A lone tyrosine stands out in a helical patch otherwise made of basic, aliphatic and a few acidic residues. The patch belongs to the antitoxin Xre/MbcA/ParS-like toxin-binding domain-containing protein of Piscinibacter gummiphilus, and the binder is an antibody Fv. All structures and binding outcomes here come from computation, with nothing measured.

Target: MLAQWSRPIILSKIDDRNERMTMRRRMMREIADLAYQLEADRLKAKRWLAGRQLPDFGHRTIVEVVCEGDGEQVLRQLEKHQRLI

Starting antibody: VH: QVQLVQSGGEVKKPGASVKVSCKASGYTFTDYYISWVRQAPGQGLEWMGWINTNSGDTNYEQKFQGRVTMTTDTSTGTAYMELRSLTSDDTAVYYCARGDVLDGGGPYNLGMDVWGQGTTVTVSS VL: DIQLTQSPDSLAVSLGERATINCKSSQSLFNSKYNVNLLAWYQQKPGQPPKLLIYWDLMYESGVPDRFSGSGSGTDFTLTISSLQAEDVAVYYCQQTSSLPFTFGGGTKVDIK

Folding the sequences together gives this model.
Amino acid sequence: MLAQWSRPIILSKIDDRNERMTMRRRMMREIADLAYQLEADRLKAKRWLAGRQLPDFGHRTIVEVVCEGDGEQVLRQLEKHQRLI
Amino acid sequence: QVQLVQSGGEVKKPGASVKVSCKASGYTFTDYYISWVRQAPGQGLEWMGWINTNSGDTNYEQKFQGRVTMTTDTSTGTAYMELRSLTSDDTAVYYCARGDVLDGGGPYNLGMDVWGQGTTVTVSS
Amino acid sequence: DIQLTQSPDSLAVSLGERATINCKSSQSLFNSKYNVNLLAWYQQKPGQPPKLLIYWDLMYESGVPDRFSGSGSGTDFTLTISSLQAEDVAVYYCQQTSSLPFTFGGGTKVDIK
Repeated sequence: MLAQWSRPIILSKIDDRNERMTMRRRMMREIADLAYQLEADRLKAKRWLAGRQLPDFGHRTIVEVVCEGDGEQVLRQLEKHQRLI
Repeated sequence: QVQLVQSGGEVKKPGASVKVSCKASGYTFTDYYISWVRQAPGQGLEWMGWINTNSGDTNYEQKFQGRVTMTTDTSTGTAYMELRSLTSDDTAVYYCARGDVLDGGGPYNLGMDVWGQGTTVTVSS
Repeated sequence: DIQLTQSPDSLAVSLGERATINCKSSQSLFNSKYNVNLLAWYQQKPGQPPKLLIYWDLMYESGVPDRFSGSGSGTDFTLTISSLQAEDVAVYYCQQTSSLPFTFGGGTKVDIK
């Protein structure tokens, strides 16, 4: 009884981690696609994606911001300004 | 248009040397490393080495050390790879590819995003 | 030197089905300075040079279709094609960019069943 009751909790933690990893992957893809759309110079966009330290995000890189769960704010800023930030 | 255009295919005898050229256009040549990668018939990709196009510094995979020389001509934006003492095991397609190293902190590779068309080198007696 | 082992050597997948390609590194590829795994994926079609799909395990090159995704941890990585298309028939290679020499995996040939 108790062991069977505990299984949903363990599966929930694994599912939460998998959902976060999936969400991070999706967010990185969305930011990249928008960056390539906004910046015609593909090399400039790629270097921005990889190395830009975002001033309005405490100089975190895009990977850092996304891994910390704040990727949607980056996406909204890109949409708002219609340029690489 | 960013591209790397390589010299034409070559047939060589064992013991000879080959020098393959790789002409870059559409970007600042000295901002990127050039790597050389070969692929024997029906085989996978083999990284041979790379050259810092700005400094001329090279790093060769150990099995090619002593037989390969990678150089550049920055005035023409051209990279060269010379492989000496050829054997039949050197029959392959040779690719040049550029690799980005992000500025501002340390070297790391953002993958090889532009490749030449390849140069077939056939070594036969 | 870091060795990369890909599996399987080849696989056949029905159109619209999932293809999964594995790459195992002899050493961790995690870079703590940049918080990424230094692993790239390439697609090579017959008679063509390789094409970069993914770098840093999770960064996509421009124009890469949504069905391609990378995932992984330190030493174990996968490339997934969620719904295989005819134009995806190719050999796929992983490459580590963590330390010189920047070695490749042995390749995985993907065909339509």

Numbering is sequential along each chain. Antibody residues are marked heavy or light, and unmarked residues are the target's. Each design is made from, and compared with, the best so far, called the working design.

## Design 1

Q: Is light Y60P + E61D predicted to bind the target less or more avidly than the starting antibody?

A: Less avidly. In CDR-L2, light Pro60 keeps the tyrosine's contact with Arg29 and backbone hydrogen bond to Tyr36, and adds Ala32. Light Asp61 pairs with both Arg42 and Lys46, but no longer lies along Lys46 as the longer glutamate does. Heavy Arg98 leaves Leu43. These mixed changes do not clearly explain the decline, and the starting antibody stays.

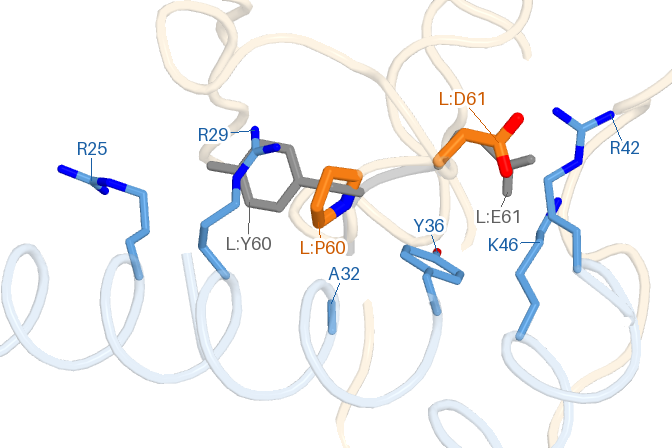
Light Y60P + E61D near target Arg29, Ala32, Tyr36, Arg42 and Lys46, with old side chains gray, new ones orange and target residues blue. Here and below, any dashes link polar atoms that lie close in one sampled model; the description keeps to bonds found in a majority of the models.

## Design 2

Q: How does light M59L + Y60P change predicted affinity for the target?

A: It probably leaves it unchanged. Light Leu59 still meets Met28 but trades Leu49 for Ala50 and Val63, one nonpolar contact for others. Light Pro60 again reaches Ala32, while a backbone hydrogen bond to Arg25 disappears. Gains and losses seem to cancel, and neither mutation is kept.

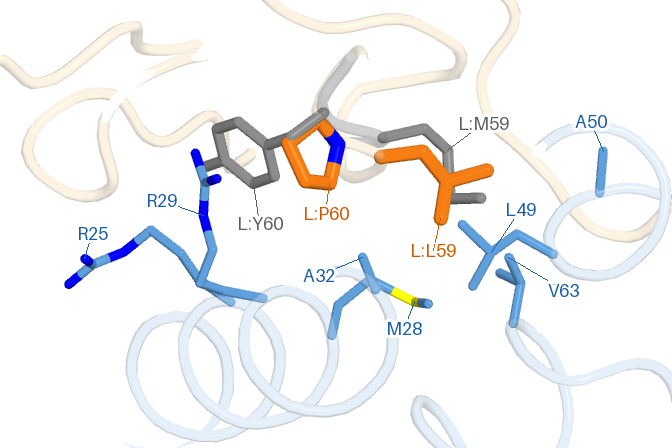
Light M59L + Y60P beside target Met28, Arg29, Ala32, Leu49, Ala50 and Val63.

## Design 3

Q: Is it true that light F30Y + N35K would leave predicted binding unaffected?

A: No, binding is expected to rise. In CDR-L1, light Asn35 only grazes Val63 and Glu64, whereas the longer, positive lysine rests against Glu64 and forms a salt bridge. Light residue 30 has no lasting target contact in either form, so the lysine is the likelier cause, though it is not tested alone. Both mutations enter the working design.

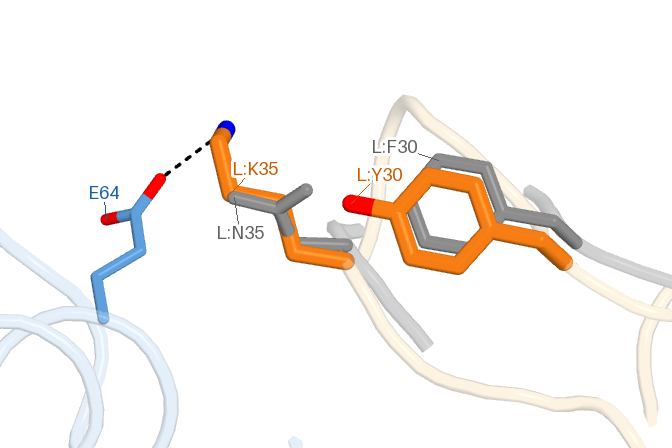
Light N35K + F30Y, shown with target Glu64.

## Design 4

Q: Should light D57F + Y60D bind less or more avidly than the working design?

A: Far less avidly, by prediction, and the pair is discarded. No reliable pose emerges, so only the old contacts can guide us. Phenylalanine cannot reproduce the salt bridge from light Asp57 to Arg25, and aspartate at light 60 replaces a ring lying against Arg29 with a charge near the acidic Asp33. Either could hurt.

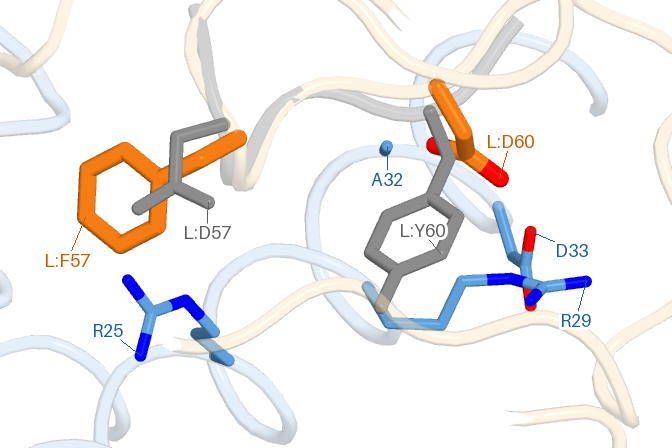
Light Y60D + D57F laid onto the earlier pose, with target Arg25, Arg29, Ala32 and Asp33.

## Design 5

Q: What does heavy L110M + light L58G do to predicted affinity?

A: It probably lowers it sharply. In the working design, heavy Leu110 of CDR-H3 leans on Lys46 and hydrogen-bonds to it through the backbone, while light Leu58 covers Arg25 and Met28. Glycine removes that cover and may loosen CDR-L2, and methionine is more flexible than leucine. Without a trustworthy pose these remain guesses, and both leucines stay.

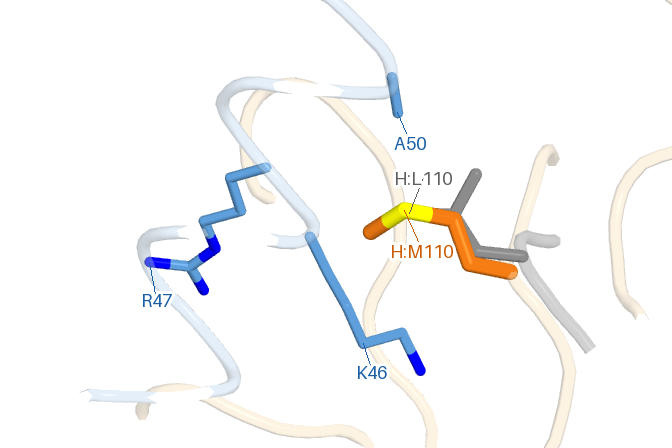
Heavy L110M near target Lys46, Arg47 and Ala50.

## Design 6

Q: Would heavy R98I + D100W + L110E + light L58W leave predicted binding as it is?

A: No, it would drop steeply. Heavy Glu110 gains a salt bridge to Lys46 but loses the leucine's backbone hydrogen bond. Heavy Trp100 gives up the aspartate's bridge to Arg47 and finds no steady partner, nor does heavy Ile98. Light Trp58 shifts from Arg25 toward Val63, retaining Met28. One new ion pair apparently cannot offset so much disruption, and all four mutations are dropped.

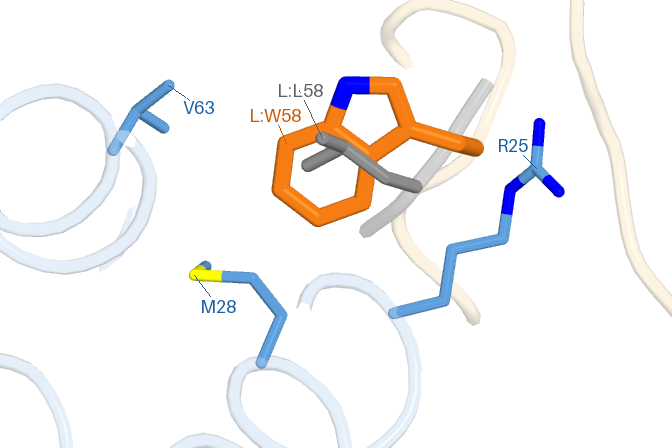
Light L58W among target Arg25, Met28 and Val63.

## Design 7

Q: Is light D57S + S62R expected to bind less or more avidly than the working design?

A: Much less avidly. Light Ser57 loses the salt bridge to Arg25, and nearby framework hydrogen bonds to that arginine go too. Light Arg62 hydrogen-bonds to the backbone of Tyr36 and Glu39 but abandons the serine's contact with Arg42. A long, positive side chain plausibly sits badly beside that arginine. The working design stands.

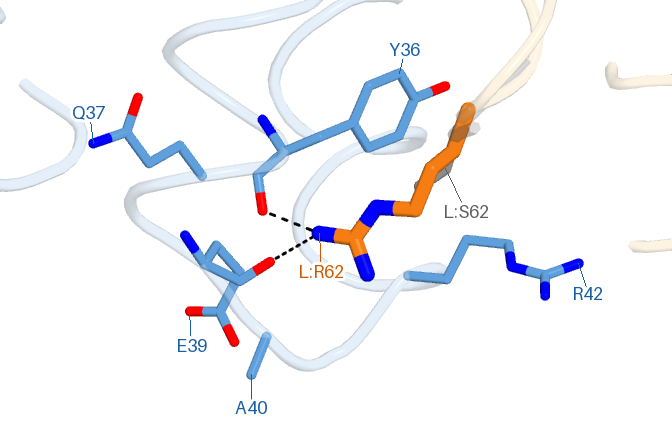
Light S62R near target Tyr36, Glu39 and Arg42.

## Design 8

Q: How does light K35G + Y60D affect computed affinity?

A: It probably lowers it greatly, and no dependable pose is found. Glycine erases the salt bridge to Glu64, and aspartate again replaces the ring against Arg29. Both designs carrying light Asp60 lose their pose, which casts suspicion on it, although each has a second potentially harmful mutation. Neither change is retained.

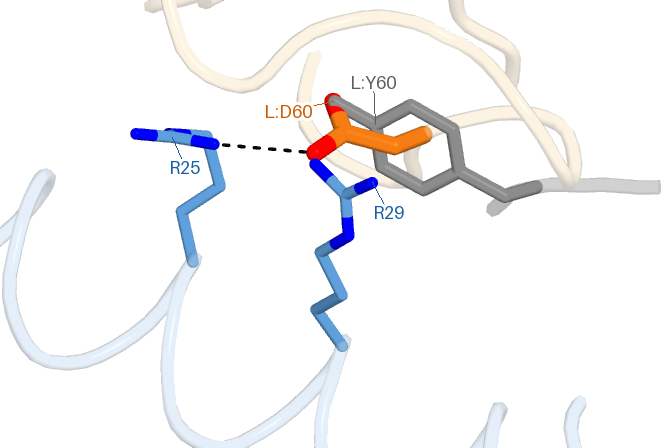
Light Y60D with target Arg25 and Arg29.

## Design 9

Q: Is it true that heavy Y32S + light E61D would make no difference to predicted binding?

A: No, binding is expected to rise. In CDR-H1, heavy Ser32 only brushes Leu43, which the tyrosine rests against. Light Asp61 keeps the salt bridge to Arg42 and releases Lys46. Meanwhile heavy Leu110 reaches Arg47, and heavy Asp113 gains a backbone hydrogen bond to Arg42. Smaller side chains may let CDR-H3 settle closer, but light E61D also appears in the weaker design 1, so context seems to matter. Both mutations are carried forward.

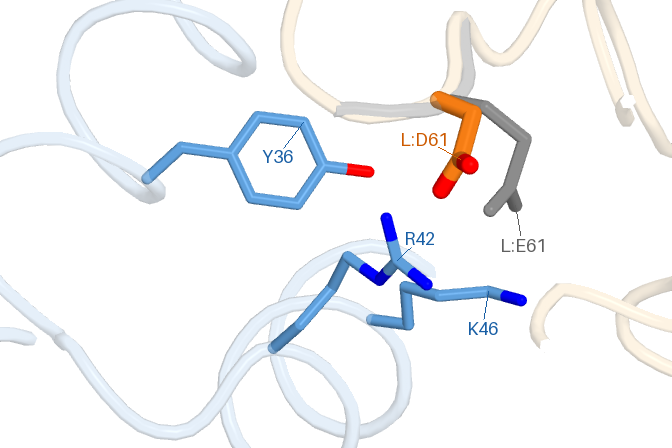
Light E61D near target Tyr36, Arg42 and Lys46.

## Design 10

Q: Does heavy D100F + light M59V bind less or more avidly in the prediction?

A: Far less avidly. Heavy Phe100 touches Leu43, Lys46 and Arg47, but cannot form the aspartate's salt bridge to Arg47, and heavy Asp113 loses its backbone hydrogen bond to Arg42. Light Val59 still meets Met28. A bulky ring may displace CDR-H3, although the shorter, branched valine could share the blame. The pair is set aside.

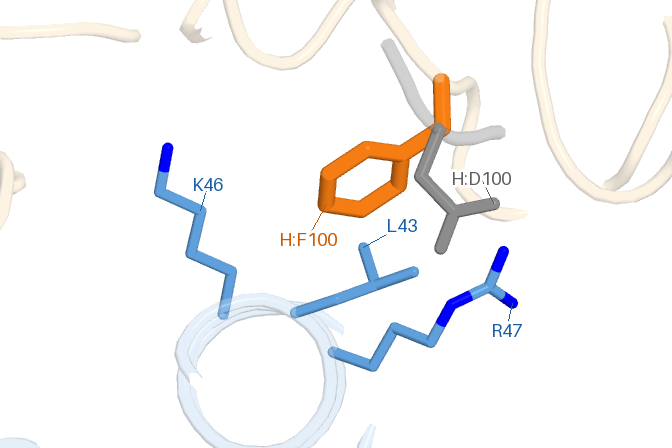
Heavy D100F beside target Leu43, Lys46 and Arg47.

## Design 11

Q: How does heavy L102P + D113A change expected affinity?

A: It probably lowers it. Heavy Leu102 spans Arg47, Ala50 and Gly51, while proline reaches only Ala50. Heavy Ala113 gives up salt bridges to both Arg42 and Lys46. The loop finds new backbone hydrogen bonds to Arg47, and heavy Asp100 switches its bridge to Lys46, but this seems too little compensation. The working design is unchanged.

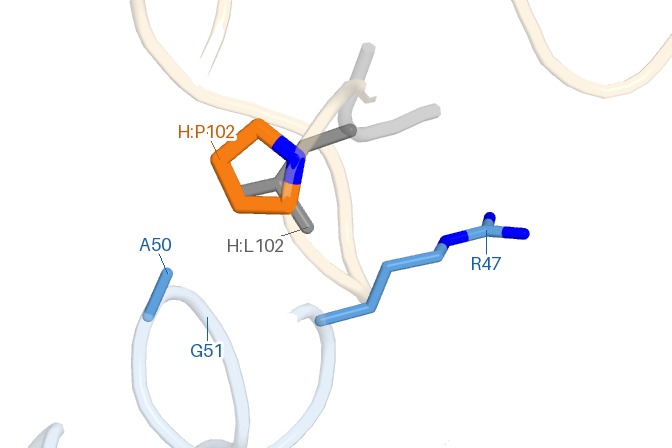
Heavy L102P near target Arg47, Ala50 and Gly51.

## Design 12

Q: Would heavy G105S + light L100P leave predicted binding unaffected?

A: Yes, essentially unaffected. These positions lie in CDR-H3 and CDR-L3, yet neither holds a steady contact with the target before or after mutation. Belonging to a CDR does not by itself put a residue in the interface. Neither mutation is adopted.

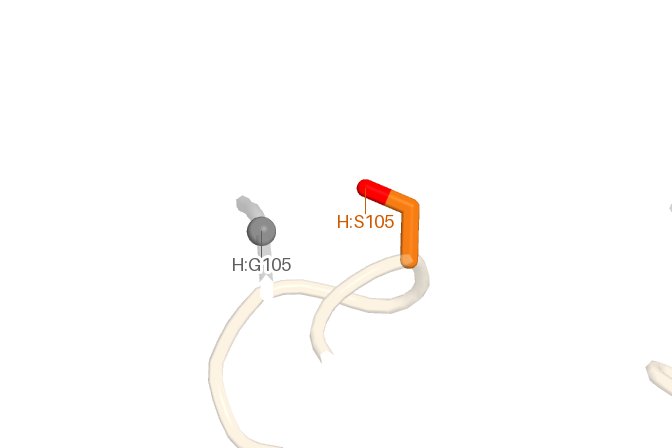
Heavy G105S with the old binder laid onto the new pose, and no target residue close enough to draw.

## Design 13

Q: Should heavy L110G + light Y55H + L58I + S62Y bind less or more avidly than the working design?

A: Much less avidly, as modelled. Heavy Gly110 loses the leucine's hold on Lys46 and Arg47. In the framework, light His55 only skims Lys46, which the tyrosine presses against, and light Ile58 nearly lets go of Met28. Light Tyr62 meets the same Tyr36 and Arg42 as serine does. Thinner packing at several places is a reasonable explanation, and nothing is kept.

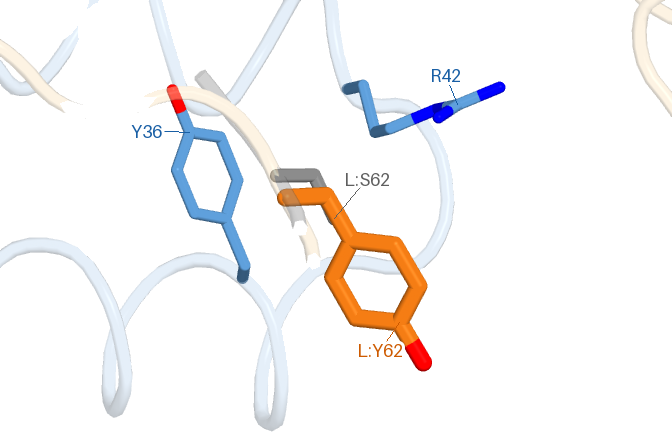
Light S62Y against target Tyr36 and Arg42.

## Design 14

Q: What does heavy V114K + light Y55W + Y60P + S62D do to predicted affinity?

A: It probably raises it. Light Trp55 keeps the contact with Lys46, spreads its larger ring over Leu49 and Ala50, and hydrogen-bonds to Tyr36. Light Pro60 adds Ala32, light Asp62 retains Tyr36 but leaves Arg42, and heavy Lys114 has no lasting contact. The bridges from light Asp57 to Arg25 and heavy Asp113 to Arg42 vanish, so neither appears indispensable. Broader nonpolar packing may explain the gain, and all four mutations join the working design.

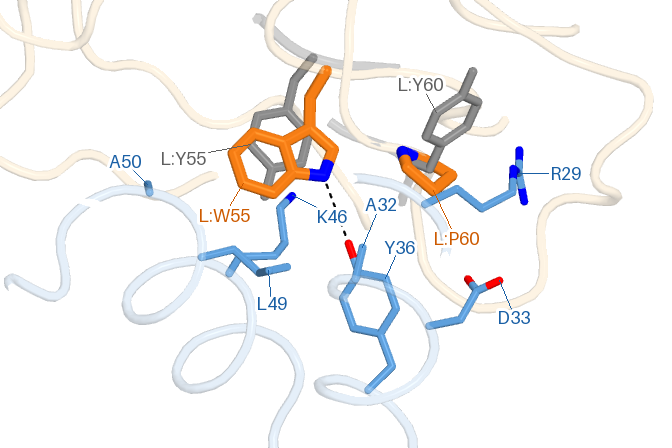
Light Y60P + Y55W with target Arg29, Ala32, Tyr36, Lys46, Leu49 and Ala50.

## Design 15

Q: Is it true that heavy R98D + G111E + light W56F + D62I would leave predicted binding unaffected?

A: No, binding is expected to drop. Heavy Asp98 loses the arginine's contact with Leu43, and heavy Glu111, like the glycine, hardly reaches Lys46. Light Phe56 still meets Ala50, and light Ile62 adds Arg42 to Tyr36. Heavy Asp100 also parts from Arg47. The added acids find no salt bridges despite the basic surface and may disturb CDR-H3 instead. The set is rejected.

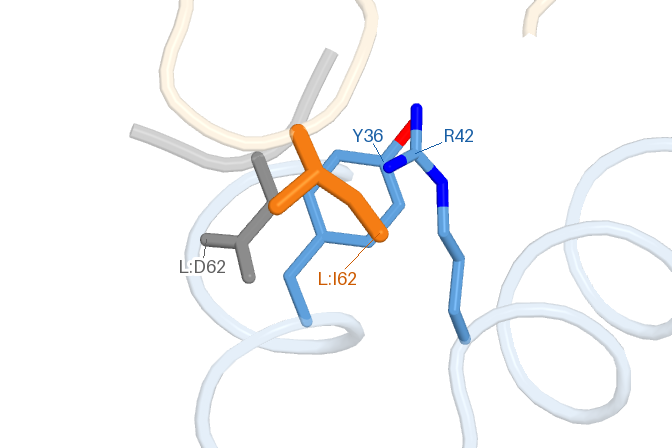
Light D62I beside target Tyr36 and Arg42.

## Design 16

Q: Is light M59L + D62S predicted to bind less or more avidly than the working design?

A: About equally avidly. Light Leu59 holds Met28 but loses Leu49, while light Ser62 keeps Tyr36 and regains Arg42. Unless the two effects cancel, the charge at light 62 contributes little. The working design keeps its methionine and aspartate.

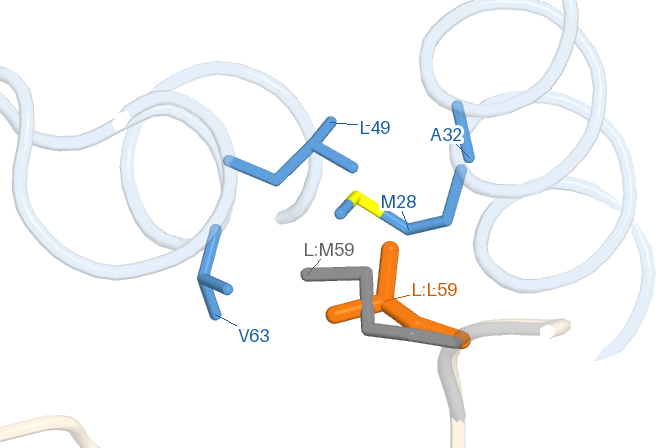
Light M59L among target Met28, Ala32, Leu49 and Val63.

## Design 17

Q: How does heavy D31E + D100V change computed affinity?

A: It probably leaves it unchanged. Heavy Glu31 preserves the backbone hydrogen bond to Arg47 but approaches the like-charged Asp41. Heavy Val100 keeps touching Leu43 and Arg47 without a salt bridge, and light Asp62 gains one to Arg42. The Arg47 bridge thus looks replaceable, suggesting that the trouble with aromatics at heavy 100 may be their size. Neither mutation is carried forward.

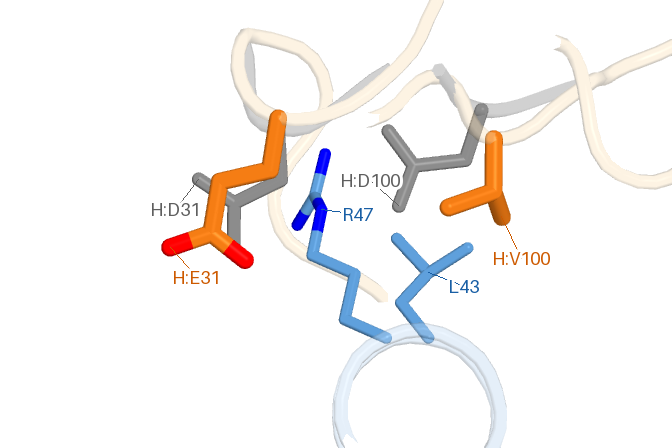
Heavy D100V + D31E near target Leu43 and Arg47.

## Design 18

Q: Would light W55Y + M59L leave predicted binding where it is?

A: No, it would drop. Light Tyr55 keeps the Tyr36 hydrogen bond and the Lys46 contact but falls short of Leu49 and Ala50. Light Leu59 also leaves Leu49, and the returning bridge from light Asp57 to Arg25 does not make up the loss. Since light M59L appears in two designs with little net change, losing the tryptophan is the likelier cause. Both mutations are discarded.

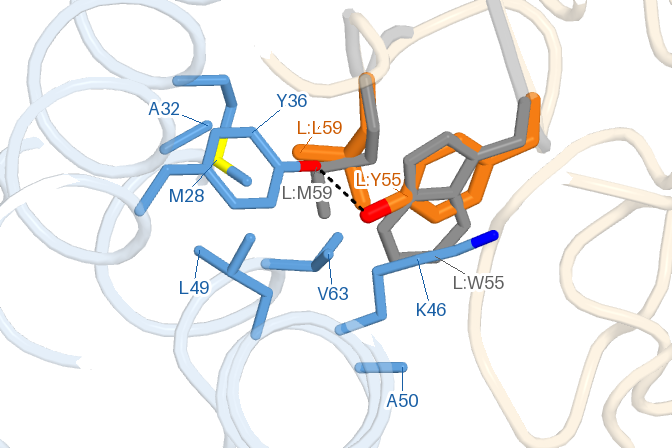
Light W55Y + M59L with target Met28, Tyr36, Lys46, Leu49 and Ala50.

## The final design

Design 14 is the best overall, with a confidently modelled interface and far stronger predicted binding than the starting antibody. It carries heavy Y32S + V114K and light F30Y + N35K + Y55W + Y60P + E61D + S62D.

Final antibody: VH: QVQLVQSGGEVKKPGASVKVSCKASGYTFTDSYISWVRQAPGQGLEWMGWINTNSGDTNYEQKFQGRVTMTTDTSTGTAYMELRSLTSDDTAVYYCARGDVLDGGGPYNLGMDKWGQGTTVTVSS VL: DIQLTQSPDSLAVSLGERATINCKSSQSLYNSKYKVNLLAWYQQKPGQPPKLLIWWDLMPDDGVPDRFSGSGSGTDFTLTISSLQAEDVAVYYCQQTSSLPFTFGGGTKVDIK

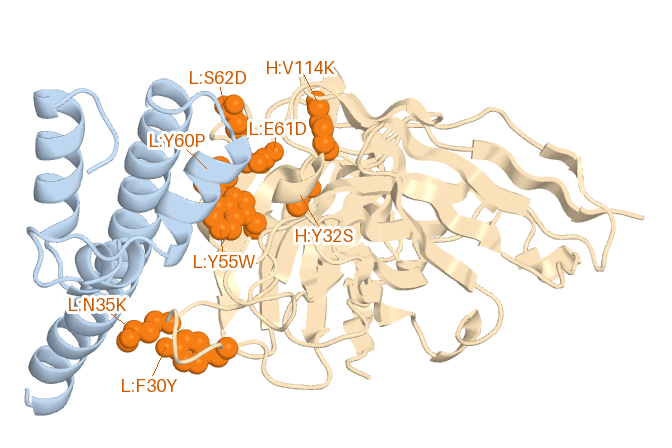
The whole final complex, with the target pale blue, the antibody pale orange and side chains that differ from the start as orange spheres.

## What the target wants

The predictions favor nonpolar cover over Met28, Leu49, Ala50 and the aliphatic stems of Lys46 and Arg47. Tryptophan at light 55 has the clearest support, accompanied by leucines at heavy 102, heavy 110 and light 58, and methionine or leucine at light 59. Proline or tyrosine at light 60 suits the surface around Arg29, while the backbone there bonds to Tyr36.

They also favor charges with definite partners: lysine at light 35 for Glu64, and aspartates at light 61 for Arg42 and heavy 113 for Lys46. Compact side chains do best at heavy 100 (aspartate or valine) and light 62 (serine or aspartate).

Weaker predicted binding accompanies aromatics at heavy 100, aspartate at light 60, larger residues at light 62, replacement of the packing leucines, and acids added without a partner. Because these mutations all arrive in combinations, each caution remains an inference.